Designing a minibinder against the acetylase RimI

The target is ribosomal protein S18 acetylase RimI from the Terrabacteria group.

Target sequence: MTFKSITNDELQTCAELLMRTYNCPPWNDRWTAESALRYVSEFFGFPRFFGFAAFEGDELVGAMFCREHTWYTNDELYVDEFFIAPEHQRKGYGAAMLKYAEDYIKSKGLAGFTLLTNRYMPAPRFYEKNGFTTAEHVMFMYKEV

Starting binder sequence: MTKYFKYFRELLDDPEEIEELDKAAEVIEAAIRKVKDSGSDEDVEELLQLLASFFDKFFGDEDFAFGPLPPGFKDHGPKSNFVENLIEDLP

In silico complex, binder last:
């Protein structure tokens, strides 16, 4: 498995993979080519962006889109998006991509990962298995206008 | 069975596990219909809990798909796009 930094040249390919992945179960989304590209392009444009694509041979396996996040005691790596192509799921590639990002965290002196995930989807189990802990004192809120 | 659960069914190889998935899918599809009929927050919460249990039972010990953030505002409430899309997939 090899890793490549995401630059402007990779955004189209990552967007196509995101759309194909999230338009399938379990997420069952309705991404278009245009909305998917806009979505990943916004992450790419964040300050302190860190993102990479993972390959098995010539085949794109998945991508992770992150940004470094400032805090007064320690900086963290925030994961904006993380997806694996449907045909490459359940093969240990997720854990390998986390390890690659962990090596980055160590090299930059960051404290660790932070992210949001949907409690009703499979991802929480994957993150717990890989050493993530739920921050029970935090909640995500919304208001319809 | 909707195409949503057919997708997961195709990921399994064990006939006993497939039979268990078929039974779980039937229960969850009934819960989707209940949400379609009532639209109540309670029925949506029940549906989401059934889905979470389904994923934990059949896919909890495996490196499954990660989608760390639900996209968009409505994927965080009772009338989420995810729930609406499940209703649309009913026959």
């Amino acid at each position: 498995m090899t890793f490549k930094s995401i630059t402007n040249d990779e955004l189209q390919t990552c967007a196509e993979l995101l759309m194909r992945t999230y338009n399938c179960p379990p997420w069952n989304d309705r991404w278009t080519a245009e909305s998917a590209l806009r979505y990943v392009s916004e992450f790419f444009g964040f300050p302190r962006f860190f993102g990479f694509a993972a390959f098995e041979g010539d085949e794109l396996v998945g991508a992770m889109f992150c940004r470094e996040h400032t805090w007064y005691t320690n900086d963290e790596l925030y994961v904006d998006e993380f997806f694996i192509a449907p045909e490459h799921q359940r093969k240990g590639y997720g854990a390998a991509m986390l390890k690659y990002a962990e090596d980055y965290i160590k090299s930059k002196g960051l404290a660790g990962f932070t992210l949001l995930t949907n409690r009703y989807m499979p991802a929480p189990r994957f993150y717990e298995k890989n050493g993530f802990t739920t921050a029970e004192h935090v909640m995500f809120m919304y208001k319809e206008v | 069975m909707t195409k949503y659960f057919k997708y997961f069914r195709e990921l399994l190889d064990d006939p006993e596990e497939i039979e268990e998935l078929d039974k779980a899918a039937e229960v969850i599809e009934a819960a989707i219909r209940k949400v379609k009929d009532s639209g109540s927050d309670e029925d949506v919460e029940e549906l989401l809990q059934l889905l979470a249990s389904f994923f934990d039972k059949f896919f909890g010990d495996e490196d499954f798909a990660f989608g760390p953030l639900p996209p968009g505002f409505k994927d965080h409430g009772p009338k989420s796009n995810f729930v609406e899309n499940l209703i649309e997939d009913l026959p």

All structures and binding effects here are computed predictions, not measurements.

What is the predicted verdict on the binder substitutions D63W and D89W?

Result: Unfavorable, with weaker binding expected. The binder's loop residue D63 hydrogen-bonds to target R90 and G92, while D89 in helix 4 bonds to target N28 and forms a salt bridge with R30. With two bulky tryptophans instead, the binder cannot be placed reliably, and neither can be blamed alone. The start remains the working design.

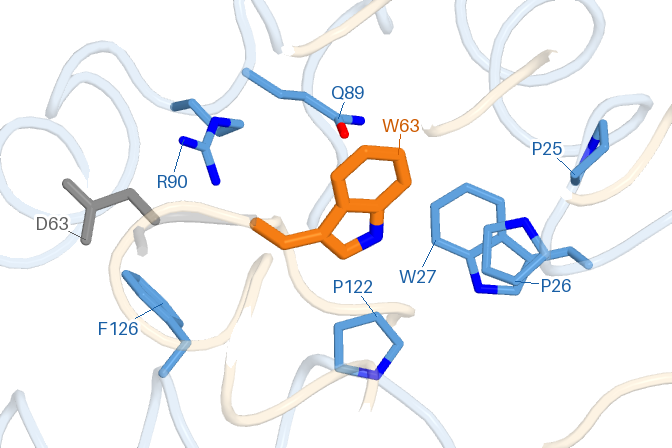
D63W near target P26, R90 and F126, with the old side chain gray, the new one orange and target residues blue. These views use one predicted model apiece and draw its polar contacts as dashes; only those that persist from model to model count as bonds in the text.

What do Y4R and L86V do to affinity?

Result: They greatly reduce predicted affinity. Binder Y4 in helix 1 rests against target P25, P26 and N28 and hydrogen-bonds to the P26 backbone, whereas binder L86 has no lasting target contact. Losing the tyrosine may matter, but the substitutions come together and the new pose is uncertain. Both are dropped.

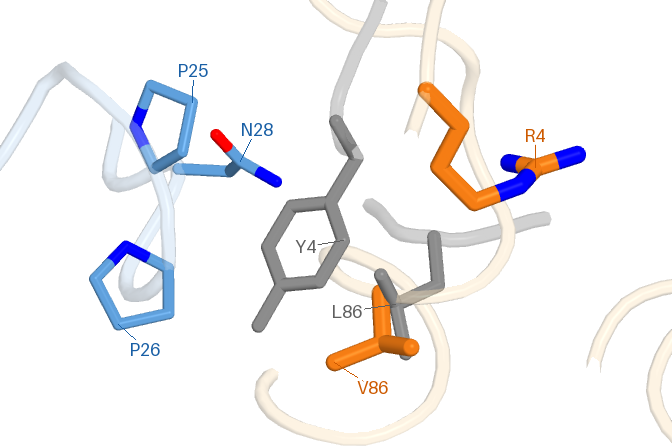
Y4R and L86V, with target P25, P26 and N28.

After D61G and L69S, does binding go down?

Result: No, modelled binding goes up, and both enter the working design. These loop positions only graze the target, before and after. Nearby, binder D63 gains a bond to the target R90 backbone and binder A65 reaches target P26 and Q89, though binder G67 loses its bond to target F82. The pair may let the loop settle better.

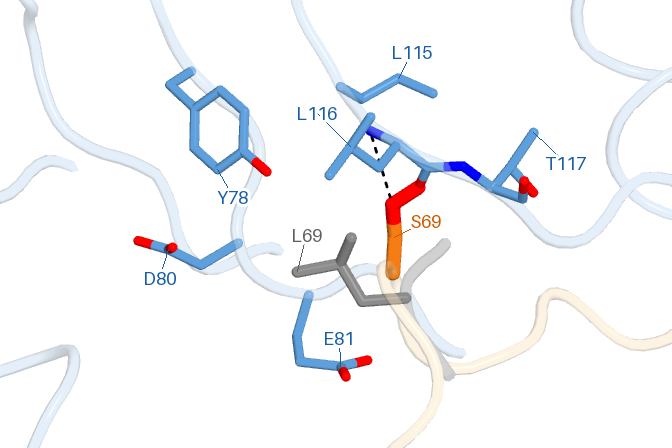
L69S near target D80, E81 and L116.

What is the verdict on F73I?

Result: Favorable, with stronger predicted binding, so it is kept. In the binder loop, phenylalanine contacts target F140 and Y142, while isoleucine contacts Y142 and E144. Binder K74 also reaches target E144, and binder N81 bonds to target N28 and R30. A smaller, branched hydrophobic group may seat this region better.

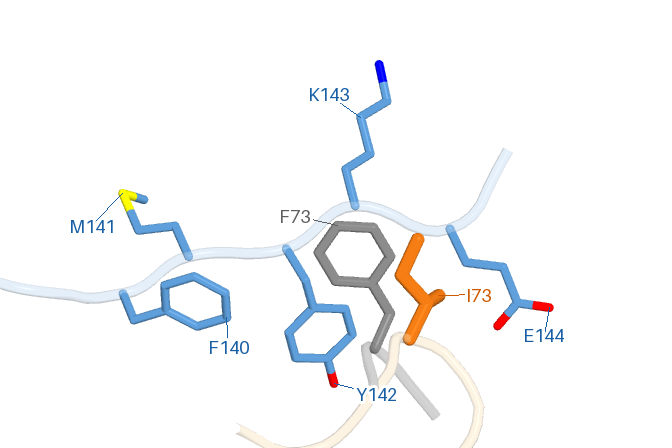
F73I beside target F140 through E144.

How does I73K affect affinity?

Result: It reduces computed affinity, so isoleucine stays. Lysine only brushes target Y142 and loses the packing against E144, despite their opposite charges. Binder S69 also loses its bonds to target Y39 and E81. Position 73 seems to need nonpolar packing more than charge.

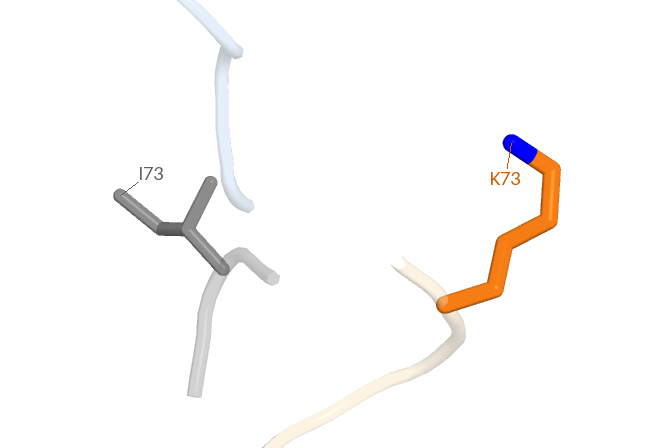
I73K, with the old binder laid onto the new pose.

Does binding fall after G67T?

Result: Yes, predicted binding falls, and glycine is retained. In the working design, this loop glycine again shares a backbone hydrogen bond with target F82. Threonine trades that for bonds to target Y22 and T117 and packing against Y22, W27, F82 and F83. Its branched side chain may disturb a backbone shape that glycine allows.

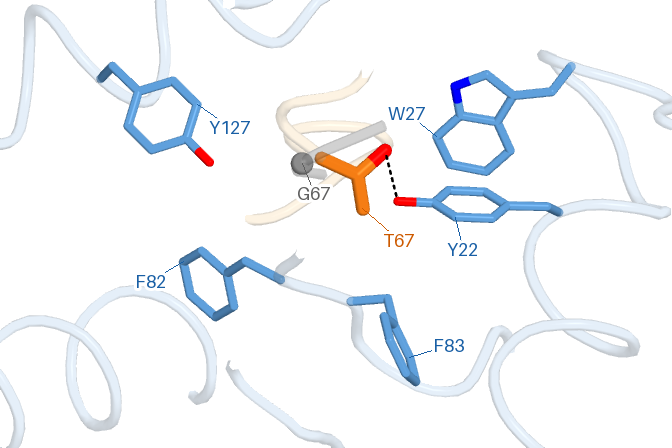
G67T among target Y22, W27, F82 and F83.

What is the binding verdict on F59W?

Result: Indifferent, with no real change predicted, so F59 stays. Either ring in helix 3 lies against target R90, suggesting that both suit arginine's flat charged group. A new contact between binder Q49 and target Y120 brings no evident benefit.

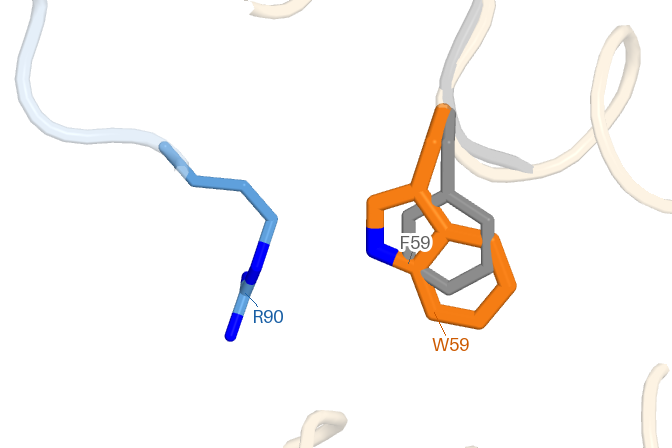
F59W beside target R90.

What does Y7L do to affinity for the target?

Result: It sharply reduces predicted affinity and is discarded. Both residues touch target P25 from helix 1, but leucine lacks the aromatic face that often pairs well with proline. Binder N81 also loses its bonds to target N28 and R30 while other contacts form, so the size of the drop is not fully explained.

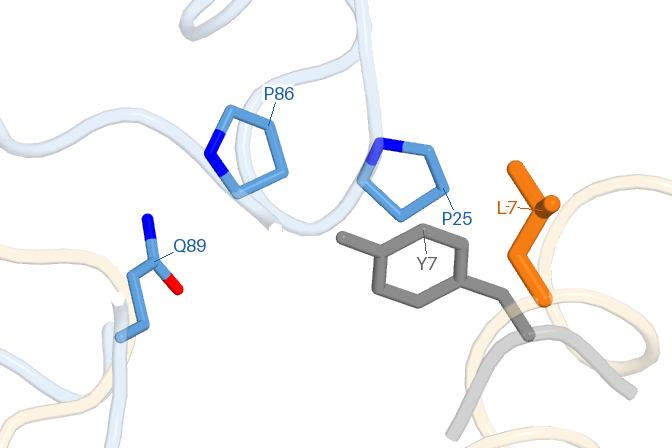
Y7L near target P25, P86 and Q89.

With L48W and D63Y, does binding go down?

Result: Yes, modelled binding drops steeply, and neither is kept. In helix 3, W48 retains leucine's contact with target Y120 and adds M121. Binder Y63 touches target R90 but lacks aspartate's bonds to R90 and G92, and binder E62 loses its salt bridge to that arginine. This round cannot separate the two effects.

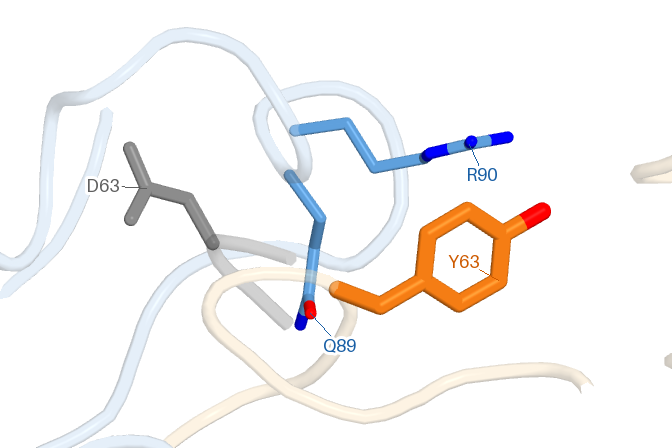
D63Y near target Q89 and R90, with the old binder laid onto the new pose.

What is the verdict on F66L?

Result: Favorable, with stronger binding predicted, and L66 joins the working design. This loop position exchanges contact with target A123 for F82, I84 and F126, and its backbone bonds to target Y127. Leucine appears to fit this hydrophobic cluster better than the larger, flat ring.

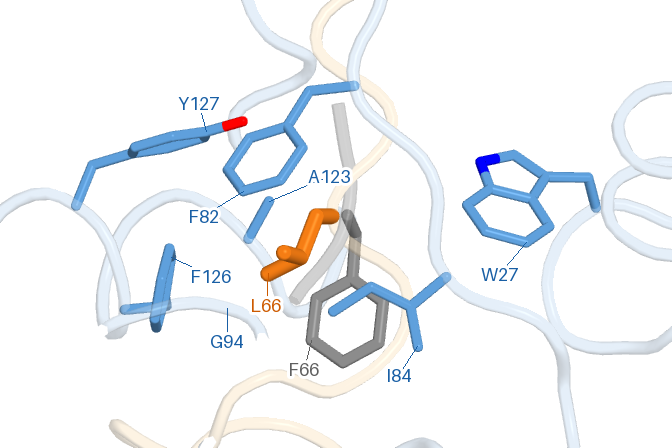
F66L among target F82, I84, A123, F126 and Y127.

What does F59Q do to affinity?

Result: It greatly lowers computed affinity and is rejected. Phenylalanine leans on target R90, whereas glutamine hardly reaches it, and binder L11 and E62 lose their bonds to the same arginine. Since tryptophan is tolerated, an aromatic ring here probably helps hold target R90 in place.

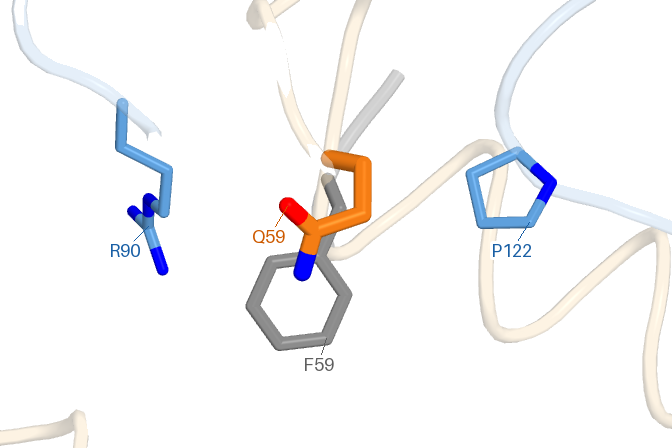
F59Q near target R90 and P122.

Does binding weaken after Y4W and P68W?

Result: Yes, it is predicted to be far weaker, so both are dropped. Binder W4 preserves tyrosine's contacts with target P25 and P26. In the loop, W68 loses proline's packing against target E81, F82 and L115 and its backbone bond to T117, instead touching L116 and T117 and bonding to Y22. The loop changes more visibly, but neither substitution is tested alone.

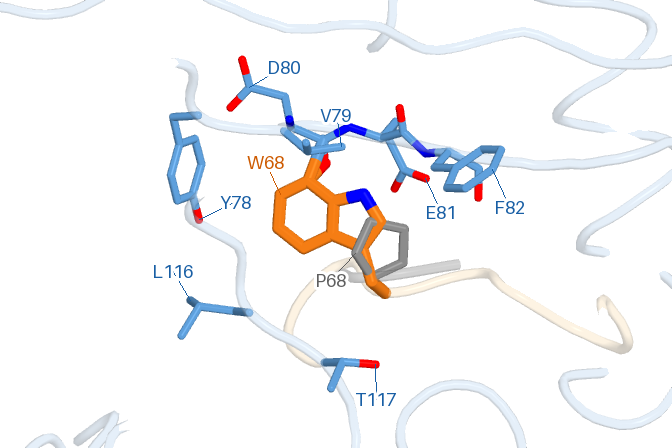
P68W near target E81, F82, L116 and T117.

What is the binding verdict on L12Q?

Result: Indifferent, with predicted binding about level, and L12 stays. Both side chains merely skim target R90 from a binder loop, which probably explains why polarity matters little here.

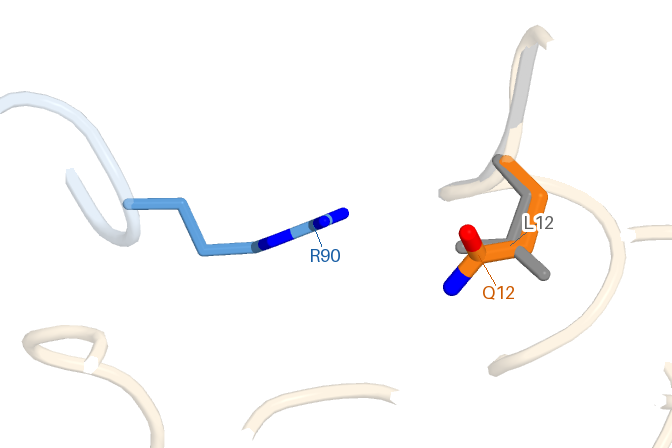
L12Q near target R90.

How do F8Y and A52D affect affinity?

Result: They cut predicted affinity severely and are not kept. Binder F8 in helix 1 covers target P25 and P26, and binder A52 in helix 3 meets target Y120. Burying a hydroxyl or a charge there could be costly, but with paired substitutions and no dependable pose, the cause stays open.

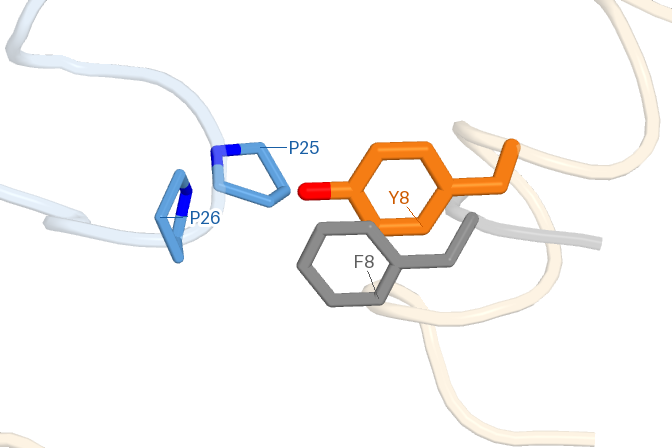
F8Y beside target P25 and P26.

After K74F, does binding go down?

Result: Yes, modelled binding declines, so lysine stays in the loop. Phenylalanine spreads across target Y142, K143 and E144 but gives up lysine's salt bridge to E144. That charge pairing appears to be worth more than the added packing.

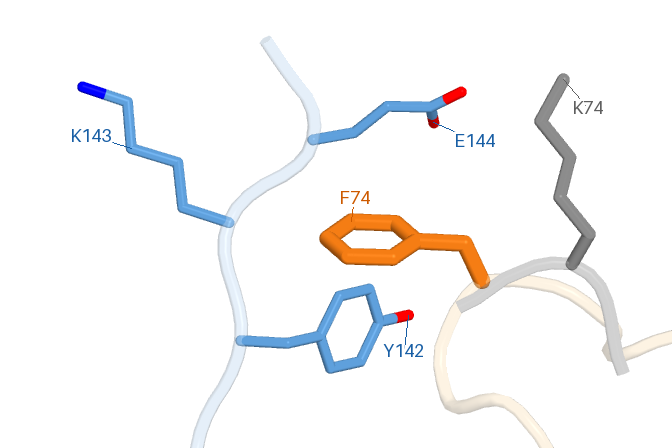
K74F beside target Y142, K143 and E144.

What is the verdict on I73S?

Result: Unfavorable, with weaker binding expected, and I73 is retained. Small, polar serine scarcely reaches target Y142 and E144, which isoleucine rests against. Together with the phenylalanine and lysine results, this suggests a preference for a medium-sized hydrophobic side chain.

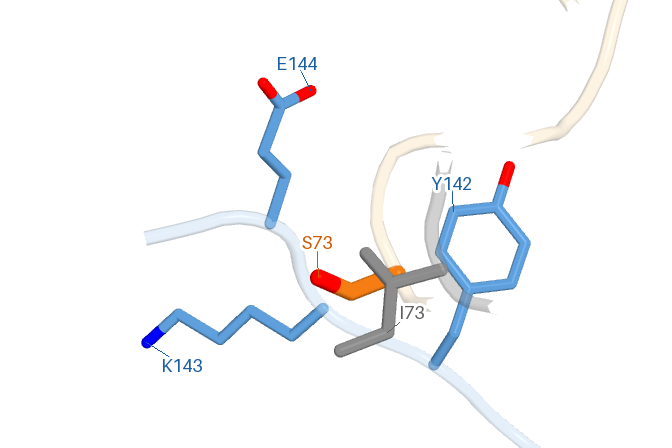
I73S near target Y142, K143 and E144.

What does D63E do to affinity?

Result: It greatly reduces predicted affinity and is discarded. Binder D63 hydrogen-bonds along the target backbone from R90 to G94. Glutamate keeps the charge and the backbone-to-backbone bond with target R90, but its side-chain bonds shift to G92 through A95. One extra carbon may spoil a precise fit, though the contacts alone do not explain so large a loss.

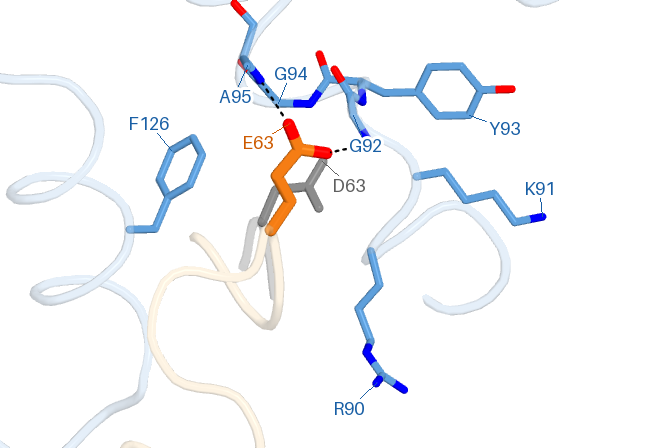
D63E beside target R90 through A95 and F126.

Does binding fall with D63Y alone?

Result: Yes, computed binding falls sharply, and D63 stays. Tyrosine touches target R90 but loses aspartate's whole hydrogen-bond network, and the salt bridge from binder E62 to target R90 disappears. The substitution is therefore damaging even without L48W, probably because a bulky ring cannot nestle against the backbone as a short carboxylate does.

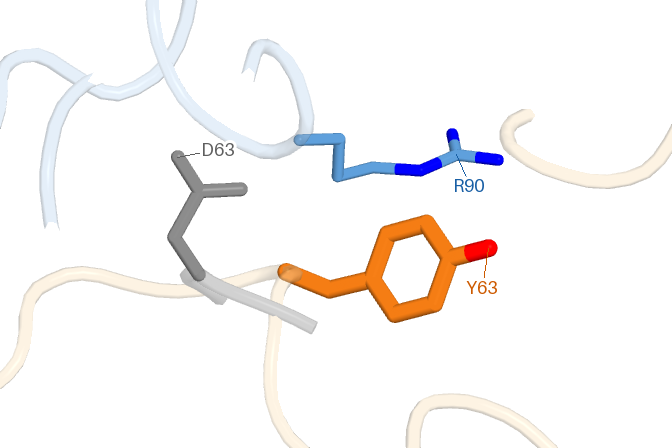
D63Y near target R90, with the old binder laid onto the new pose.

The best design overall carries D61G, F66L, L69S and F73I. It is predicted to bind far better than the start, with a confidently modelled interface.

Final binder sequence: MTKYFKYFRELLDDPEEIEELDKAAEVIEAAIRKVKDSGSDEDVEELLQLLASFFDKFFGGEDFALGPSPPGIKDHGPKSNFVENLIEDLP

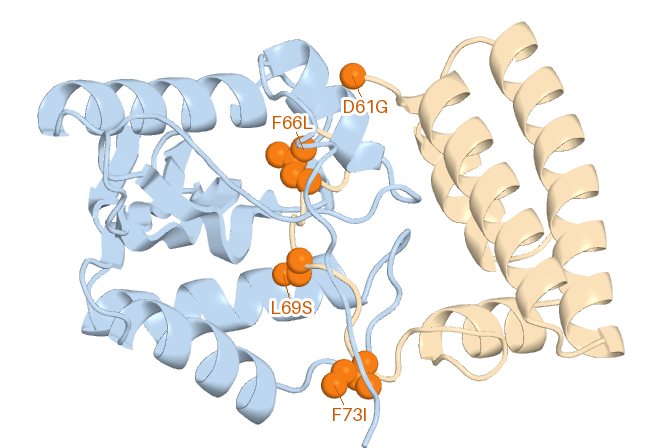
The final complex, with the target pale blue, the binder pale orange and side chains that differ from the start as orange spheres.

What does this target want from a binder?

The predictions favor a closely fitted binder loop: a short acidic D63 against the target backbone from R90 to G94, an aliphatic L66 against target F82, I84 and F126, and glycine at 67. Binder P68 bonds to target T117, and binder S69, favored jointly with G61, bonds to target Y39 and E81. Further along, they favor hydrophobic I73 against target Y142 and positively charged K74 opposite target E144.

On the helices, the favored design sets aromatic Y4, Y7 and F8 against the target's P25 and P26 patch, an aromatic residue at 59 against target R90, and nonpolar L48 and A52 against target Y120, although positions 4, 8, 48 and 52 are tested only in pairs. The predictions argue against lengthening binder D63, replacing G67 with threonine, removing the rings at 7 or 59, making 73 polar, or trading the charge at 74 for a ring.